The starting design is a nanobody that sits against an ArsR/SmtB family transcription factor from Bacillaceae, touching it with all three CDR loops. The structures and binding outcomes described here come from computational prediction, and none has been measured.

Target: MIEMNKQEQLNVIKKDFIDSQKVLLAIGDETRQAILLVLMETECQTGLRVGEITKQTHLSRPAVSHHLRILREAGIILMRKEGTKNLLHLKRSIMLNIHFYL

Starting nanobody: DVQLVESGGGVVQPGGSLRLSCVASGYTGRFSLMGWYRQAPGKEREKVAHILISGSTGYADSAKGRFTISRDESKNTVYLQMNSLRPEDTAAYYCRAFVLRTREAYWGQGTLVTVSS

Predicted complex (target, then binder):
Amino acid sequence: MIEMNKQEQLNVIKKDFIDSQKVLLAIGDETRQAILLVLMETECQTGLRVGEITKQTHLSRPAVSHHLRILREAGIILMRKEGTKNLLHLKRSIMLNIHFYL
Amino acid sequence: DVQLVESGGGVVQPGGSLRLSCVASGYTGRFSLMGWYRQAPGKEREKVAHILISGSTGYADSAKGRFTISRDESKNTVYLQMNSLRPEDTAAYYCRAFVLRTREAYWGQGTLVTVSS
């Protein structure tokens, strides 16, 4: 953009703050942090199934599913289908920055 | 103190094979995952492979089909079988162990792999 008026510049700054705040709120929970750490440590896989996350975290399946939904809605993780498998993985842009929050 | 010691590195011709070992000592529990990373001269350290407590494994694209990670629970040891080695696999290879409960990561001191004719 060659030129932006002052209001347009303020709107960009506000959006960047809100986006950062959404991520911080979603990862502020200790349980969600454990899930994210597991996904970070397994980045070279295409993702993990819910059952694998429950094994690694020692959490109940309903609890893991609840937290995964929160992380997905915040745009932190994605789900990819591979045949009948639903694989959860970190969004790449989040992977590059998440160490600042954990 | 937890200590990870790698071994099995060396000089090998292209197309050759090596088996790396990593022995953990000073830890009585189970690591949540163990894995291998590598760092070539002038490059950043990159992930190669990992193995979860369940036995599930993952590989970087550069390693798929050529490398196999495995674990011996009775010896608290993780292995990396490297086949069809290429000059671009030349690097220091580091073992990593991770404990989710304490959020602690441990690194070995590395073992050098050189692939050259």

Numbering runs sequentially along each chain, without an antibody scheme. CDR3 lies along a target helix, with binder L100 against A34, L37 and V38, and binder R103 hydrogen-bonded to Q33. Target E41, on the same helix, forms a salt bridge with binder R96 and touches binder L33 and F98. CDR2 covers the target loop around T42 and Q45 and reaches E52 and Q56 on another helix, where CDR1 also makes contact. Each candidate is made from the working design, initially this one, and compared with it.

## Candidate 1: CDR2 and CDR3

L52→V/S54→D/F98→H/L100→I is strongly disfavored by the calculation, which cannot place the nanobody reliably. Binder S54 donates or accepts a hydrogen bond at target E52, so aspartate would put two acids together. The other swaps reshape nonpolar contacts with target T42, E41 and the patch around L37, and the blame cannot be apportioned.

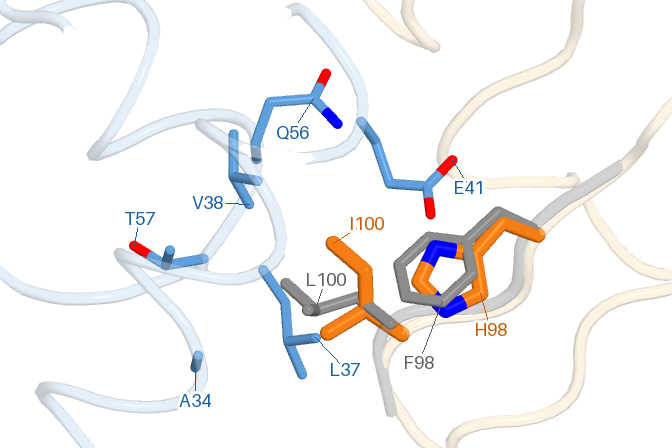
Binder swaps L100→I and F98→H overlaid on the earlier pose near target L37, V38 and E41, with old side chains gray, new ones orange and target residues blue. Each close-up shows one of several predicted models, with close polar atoms joined by dashes; the description keeps to bonds found in a majority of the models.

## Candidate 2: positions 98 and 103

With F98→L/R103→G, the predicted effect is strongly negative, and no dependable complex emerges. Leucine offers target E41 less surface than the ring does, while glycine has no side chain to bond with target Q33 or lie against L37. Either loss could matter.

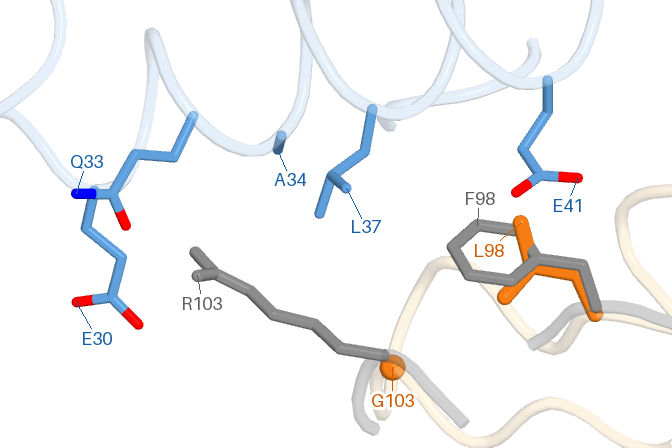
R103→G and F98→L on the earlier pose, near target Q33, L37 and E41.

## Candidate 3: position 52

L52→V alone is far inferior by the score and leaves the pose uncertain. The binder's leucine spans target T42, E52 and Q56. Valine is also hydrophobic but is shorter and branches next to the backbone, so it probably cannot fill that space. This swap could by itself account for the first candidate's result.

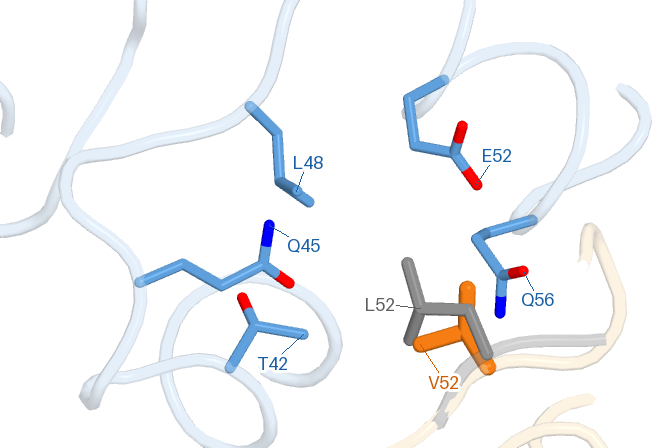
L52→V on the earlier pose, among target T42, L48, E52 and Q56.

## Candidate 4: position 96

R96→N comes out far behind in the prediction, with no settled binding mode. The arginine pairs with target E41, and asparagine has neither its charge nor its reach. Since nothing else changes, that salt bridge looks like an anchor of the modelled complex.

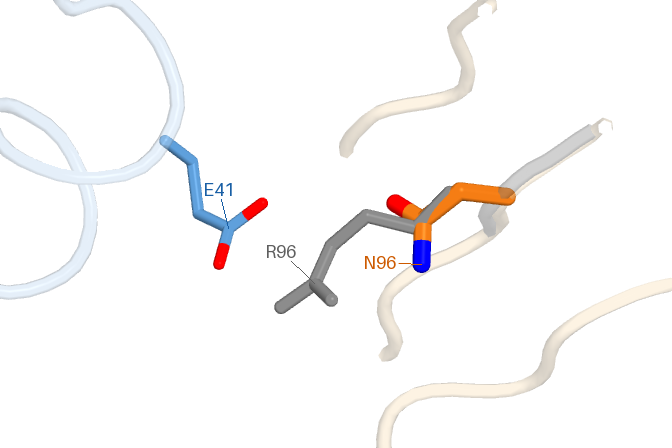
R96→N on the earlier pose, opposite target E41.

## Candidate 5: all three loops

The calculation heavily disfavors S32→T/L52→K/F98→Y/R103→Y and finds no trustworthy pose. Lysine might suit target E52, but it also brings a charge to the leucine's packing site beside target T42. The binder's arginine bond to target Q33 goes too, and the milder changes at 32 and 98 cannot be judged in this company.

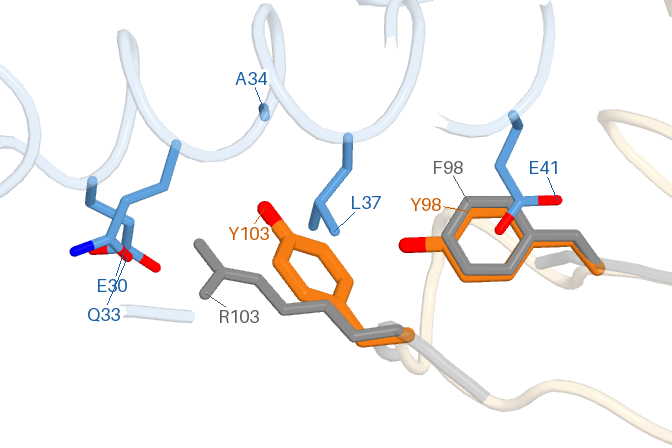
R103→Y and F98→Y on the earlier pose, beside target Q33, L37 and E41.

## Candidate 6: position 103

R103→F has a large negative predicted effect, and the docking becomes unreliable. Arginine does double duty, resting against target L37 while hydrogen-bonding to Q33. Phenylalanine could supply only the packing, which suggests that the polar tip matters.

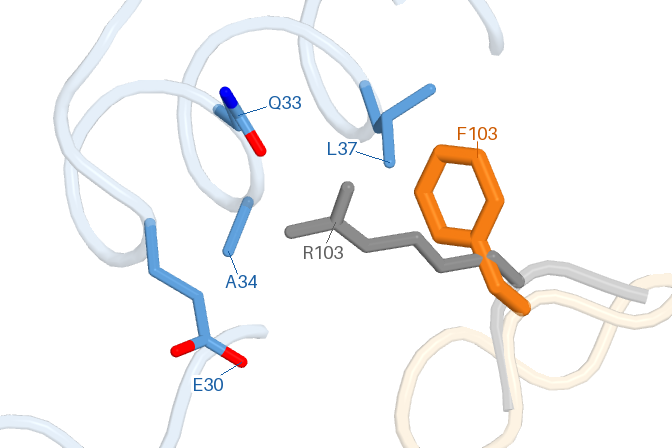
R103→F on the earlier pose, facing target E30, Q33 and L37.

## Candidate 7: CDR2 with position 103

I53→R/S56→F/T57→I/R103→S falls far behind in the prediction, without a clear placement. Binder S56 and T57 only graze the target near Q45, and I53 bonds to target Q56 through its backbone. The most obvious loss is at 103, where serine is polar but probably too short to reach target Q33, though the CDR2 swaps may contribute.

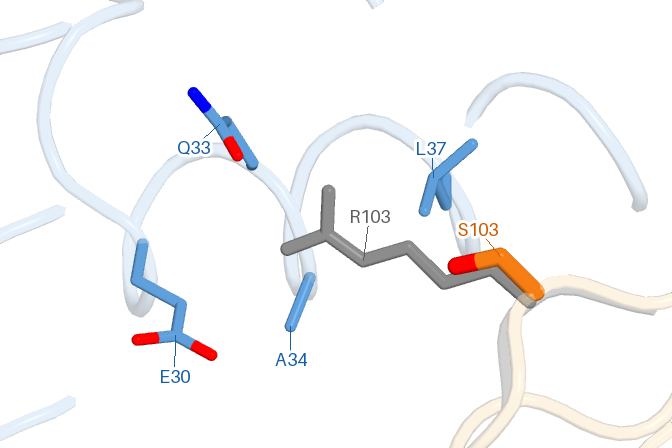
R103→S on the earlier pose, near target Q33 and L37.

## Candidate 8: CDR1 and CDR3

By the score, S32→D/R96→H/F98→W/R103→K is much inferior, and its position on the target is unresolved. Histidine, shorter and mostly neutral, is a poor substitute in the salt bridge to target E41, and tryptophan adds bulk beside it. Lysine keeps the charge near target Q33 but lacks arginine's spread of hydrogen-bond donors. None of these effects is isolated.

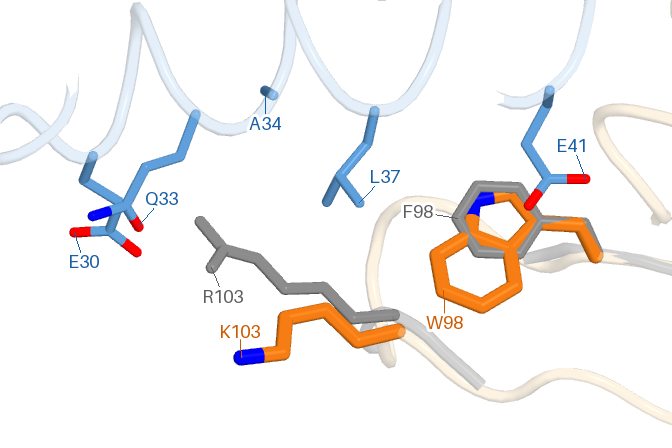
R103→K and F98→W on the earlier pose, alongside target Q33, L37 and E41.

## Candidate 9: position 33

L33→I is strongly favored by the calculation and becomes the working design. Isoleucine rests against target E41 just as leucine does, while binder F98 gains contact with target L37. Moving the branch point may help CDR3 settle against the helix, but the contacts alone hardly explain so large a gain.

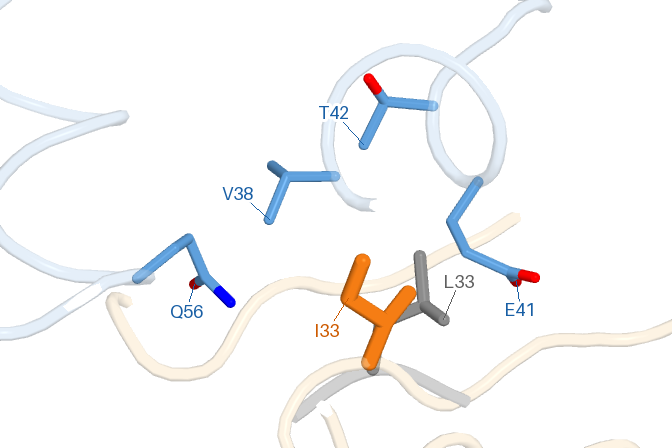
L33→I beside target V38, E41 and T42.

## Candidate 10: positions 33 and 54

The predicted effect of I33→V/S54→R is sharply negative, with no reliable pose. Valine trims the side chain touching target E41, and arginine replaces the serine bonded to target E52. Opposite charges look attractive, but arginine may be too long for this spot and would come near target K55. The pairing leaves the cause open.

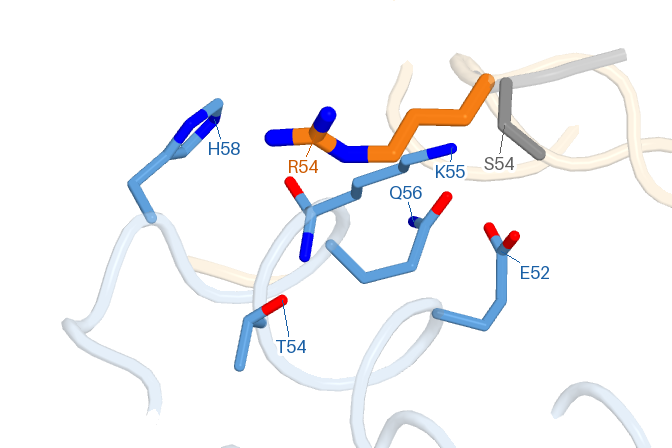
S54→R on the earlier pose, near target E52, K55 and Q56.

## Candidate 11: the three loops together

S32→I/I33→T/L52→M/R103→G is markedly inferior by the score and yields no convincing complex. In the working design, binder R103 bonds to the backbone of target E30 as well as to Q33, and glycine gives up both. Threonine also makes the contact with target E41 more polar, and methionine puts a more flexible chain against target T42, so there are several possible causes.

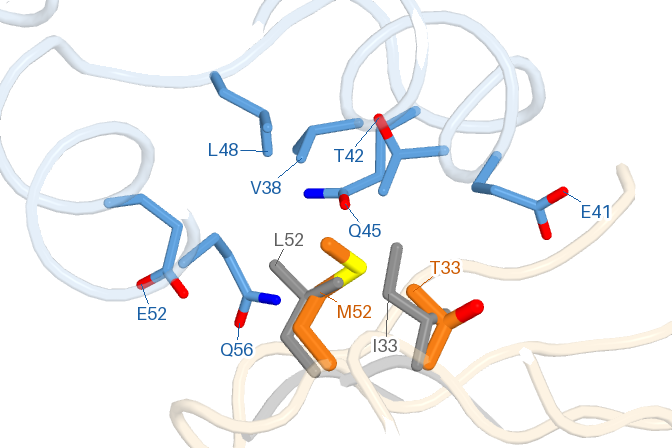
L52→M and I33→T on the earlier pose, near target E41, T42, E52 and Q56.

## Candidate 12: position 100

L100→Q comes out a long way behind, and the prediction no longer settles on a pose. Leucine nestles among target A34, L37, V38 and T57, a largely nonpolar patch. Glutamine is similar in size, but its amide would probably be buried there without good hydrogen-bond partners.

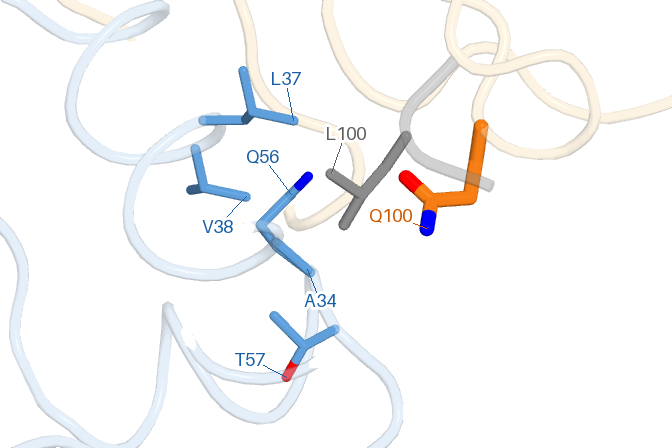
L100→Q on the earlier pose, among target A34, L37, V38 and T57.

## Candidate 13: CDR1 and CDR2

S32→L/I33→N/I53→N/T57→N is heavily disfavored by the calculation, and its placement is doubtful. Binder positions 32 and 53 both bond to target Q56 through the backbone, while binder T57 only brushes target Q45. Asparagine at 33 removes a hydrophobic side chain from beside target E41, a plausible cause, although leucine at 32 could also crowd the interface.

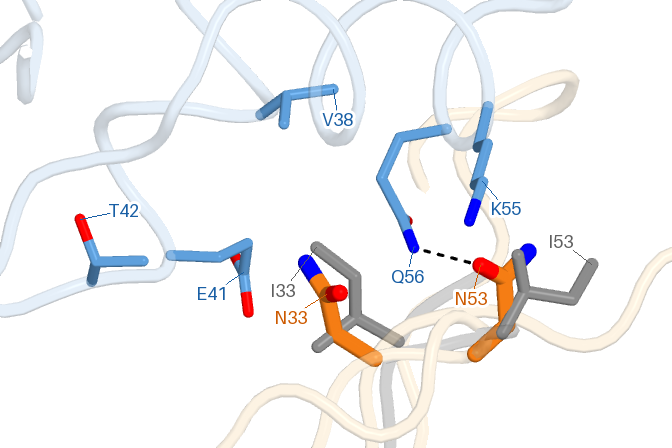
I33→N and I53→N near target E41, T42, K55 and Q56.

## Candidate 14: positions 32 and 53

S32→N/I53→N has a positive predicted effect, and the working design takes on both swaps. The old residues hold target Q56 through backbone hydrogen bonds, with some packing from the isoleucine. Now both asparagines hydrogen-bond to it, a sensible match because amides can donate and accept. The credit is shared, but I53→N is evidently tolerable, pointing to the other swaps in candidate 13.

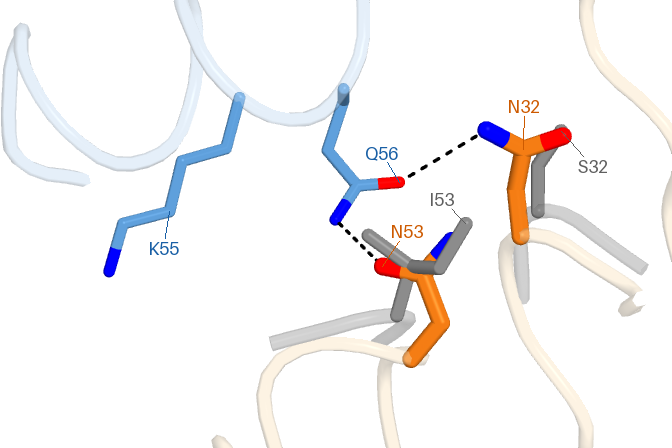
I53→N and S32→N beside target K55 and Q56.

## Candidate 15: CDR2 and its neighboring loops

I33→V/L52→F/S56→E/R101→K is superior by the score and is carried forward whole. Phenylalanine keeps the leucine's contacts with target T42 and Q56, gives up E52, and extends to the hydrophobic V38 and L48. Binder E56 turns a glancing contact into a salt bridge with target R49, though it also lies against the like-charged target E52.

Binder V33 still touches target E41, which makes S54→R the likelier problem in candidate 10. Position 101 has no lasting contact before or after. Elsewhere, the binder's framework K47 meets target E43, and its H50 loses a hydrogen bond to target Q45. The ring and the salt bridge are the likeliest sources of the gain, but neither is tested alone.

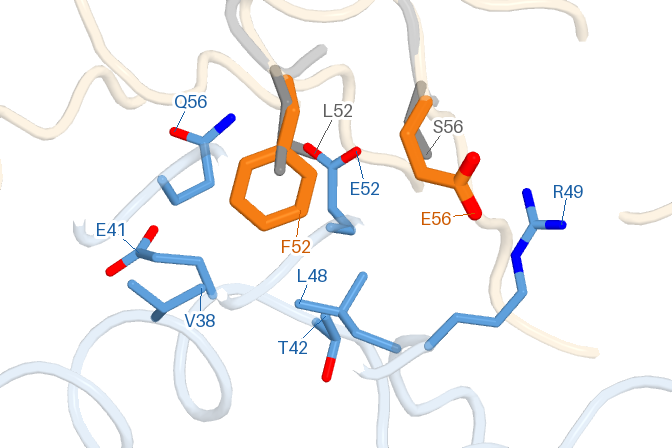
L52→F and S56→E among target V38, T42, L48, R49, E52 and Q56.

## Candidate 16: CDR2 and CDR3 again

The prediction puts F52→L/E56→Y/T102→Y/E104→T far behind, with no secure pose. Leucine presumably withdraws from target V38 and L48, and tyrosine cannot form the salt bridge to target R49. Binder 102 and 104 have no persistent target contacts, though they might shape CDR3. Leucine serves at 52 in earlier working designs, so its return may not be the whole explanation.

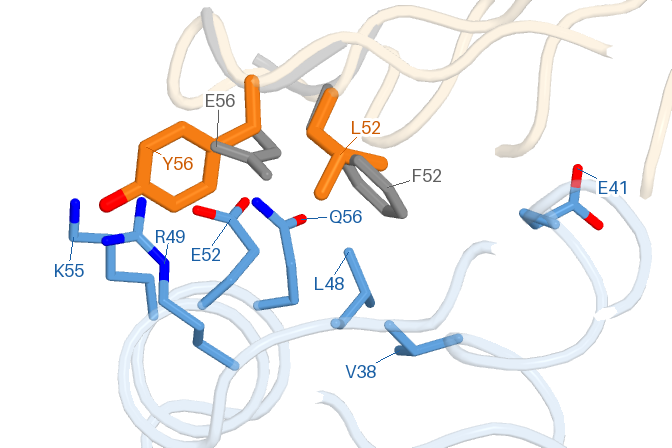
F52→L and E56→Y on the earlier pose, near target V38, L48, R49 and E52.

## Candidate 17: charged side chains

F52→E/G58→R/L100→D/R103→K has a strongly negative predicted effect and no well-defined complex. Acids replace the binder's hydrophobic residues at both the target's V38/L48 site and its A34/L37 patch, where burying charge should be costly. Arginine at 58 adds bulk near target E43 and T46, and lysine may not reproduce the bonds from 103 to target E30 and Q33. Their separate contributions are unknown.

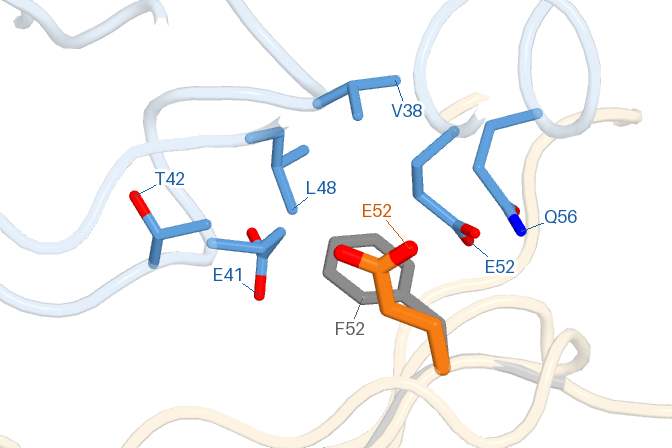
F52→E on the earlier pose, among target V38, T42, L48 and E52.

## Candidate 18: position 59

Y59→R is essentially level by the score, so the working design keeps its tyrosine. Both side chains only skim target E43 and T46. The new positive charge forms no salt bridge with that glutamate, consistent with a position at the rim of the interface.

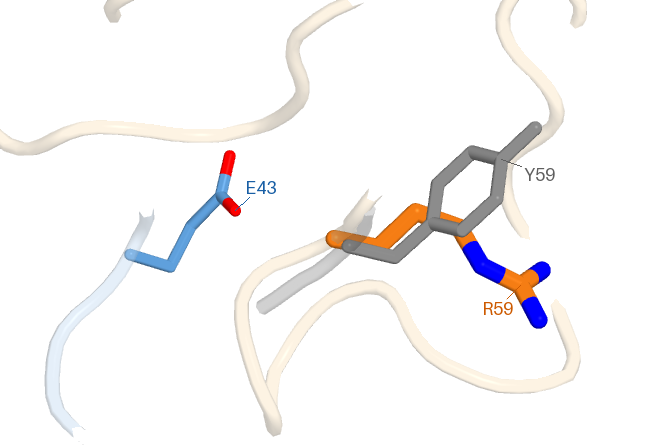
Y59→R near target E43.

## What the target wants

The best design overall is candidate 15, which carries S32→N/L33→V/L52→F/I53→N/S56→E/R101→K relative to the start. It comes out far ahead of the starting design in the prediction, with a confidently modelled interface.

Final nanobody: DVQLVESGGGVVQPGGSLRLSCVASGYTGRFNVMGWYRQAPGKEREKVAHIFNSGETGYADSAKGRFTISRDESKNTVYLQMNSLRPEDTAAYYCRAFVLKTREAYWGQGTLVTVSS

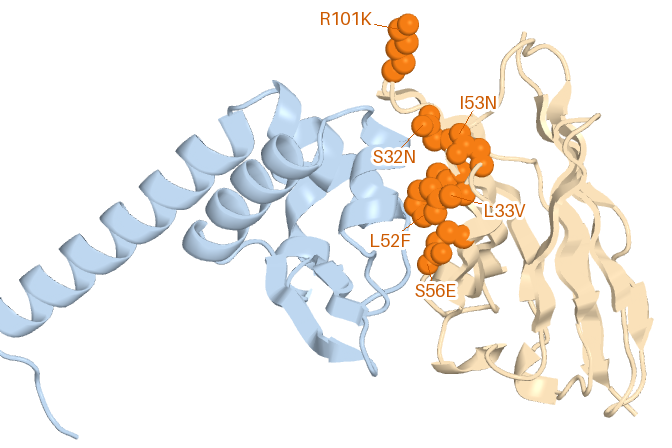
The final complex, with the target pale blue, the binder pale orange and side chains that differ from the start as orange spheres.

The predictions favor hydrophobic side chains at the center of the interface: leucine at binder 100 for target A34, L37, V38 and T57, and phenylalanine at 52 for target V38, T42 and L48. Beside target E41, the favored designs have isoleucine or valine at binder 33 and retain F98, which also reaches target L37.

Around this center, the predictions favor specific polar partners. Binder R96 pairs with target E41, and R103 bonds to target Q33 and the E30 backbone. Binder N32 and N53 for target Q56, and E56 for target R49, are supported only as parts of combinations. Binder S54 bonds to target E52, while K47 and H50 hold the target loop at T42 and E43, although their importance is not tested separately.

The clearest things to avoid, each disfavored on its own, are shortening binder 52 to valine, putting a polar amide at 100, removing the charge and reach at 96, and exchanging the arginine at 103 for a nonpolar ring. A charge added at the rim, as at binder 59, brings no predicted benefit merely by lying near an opposite one.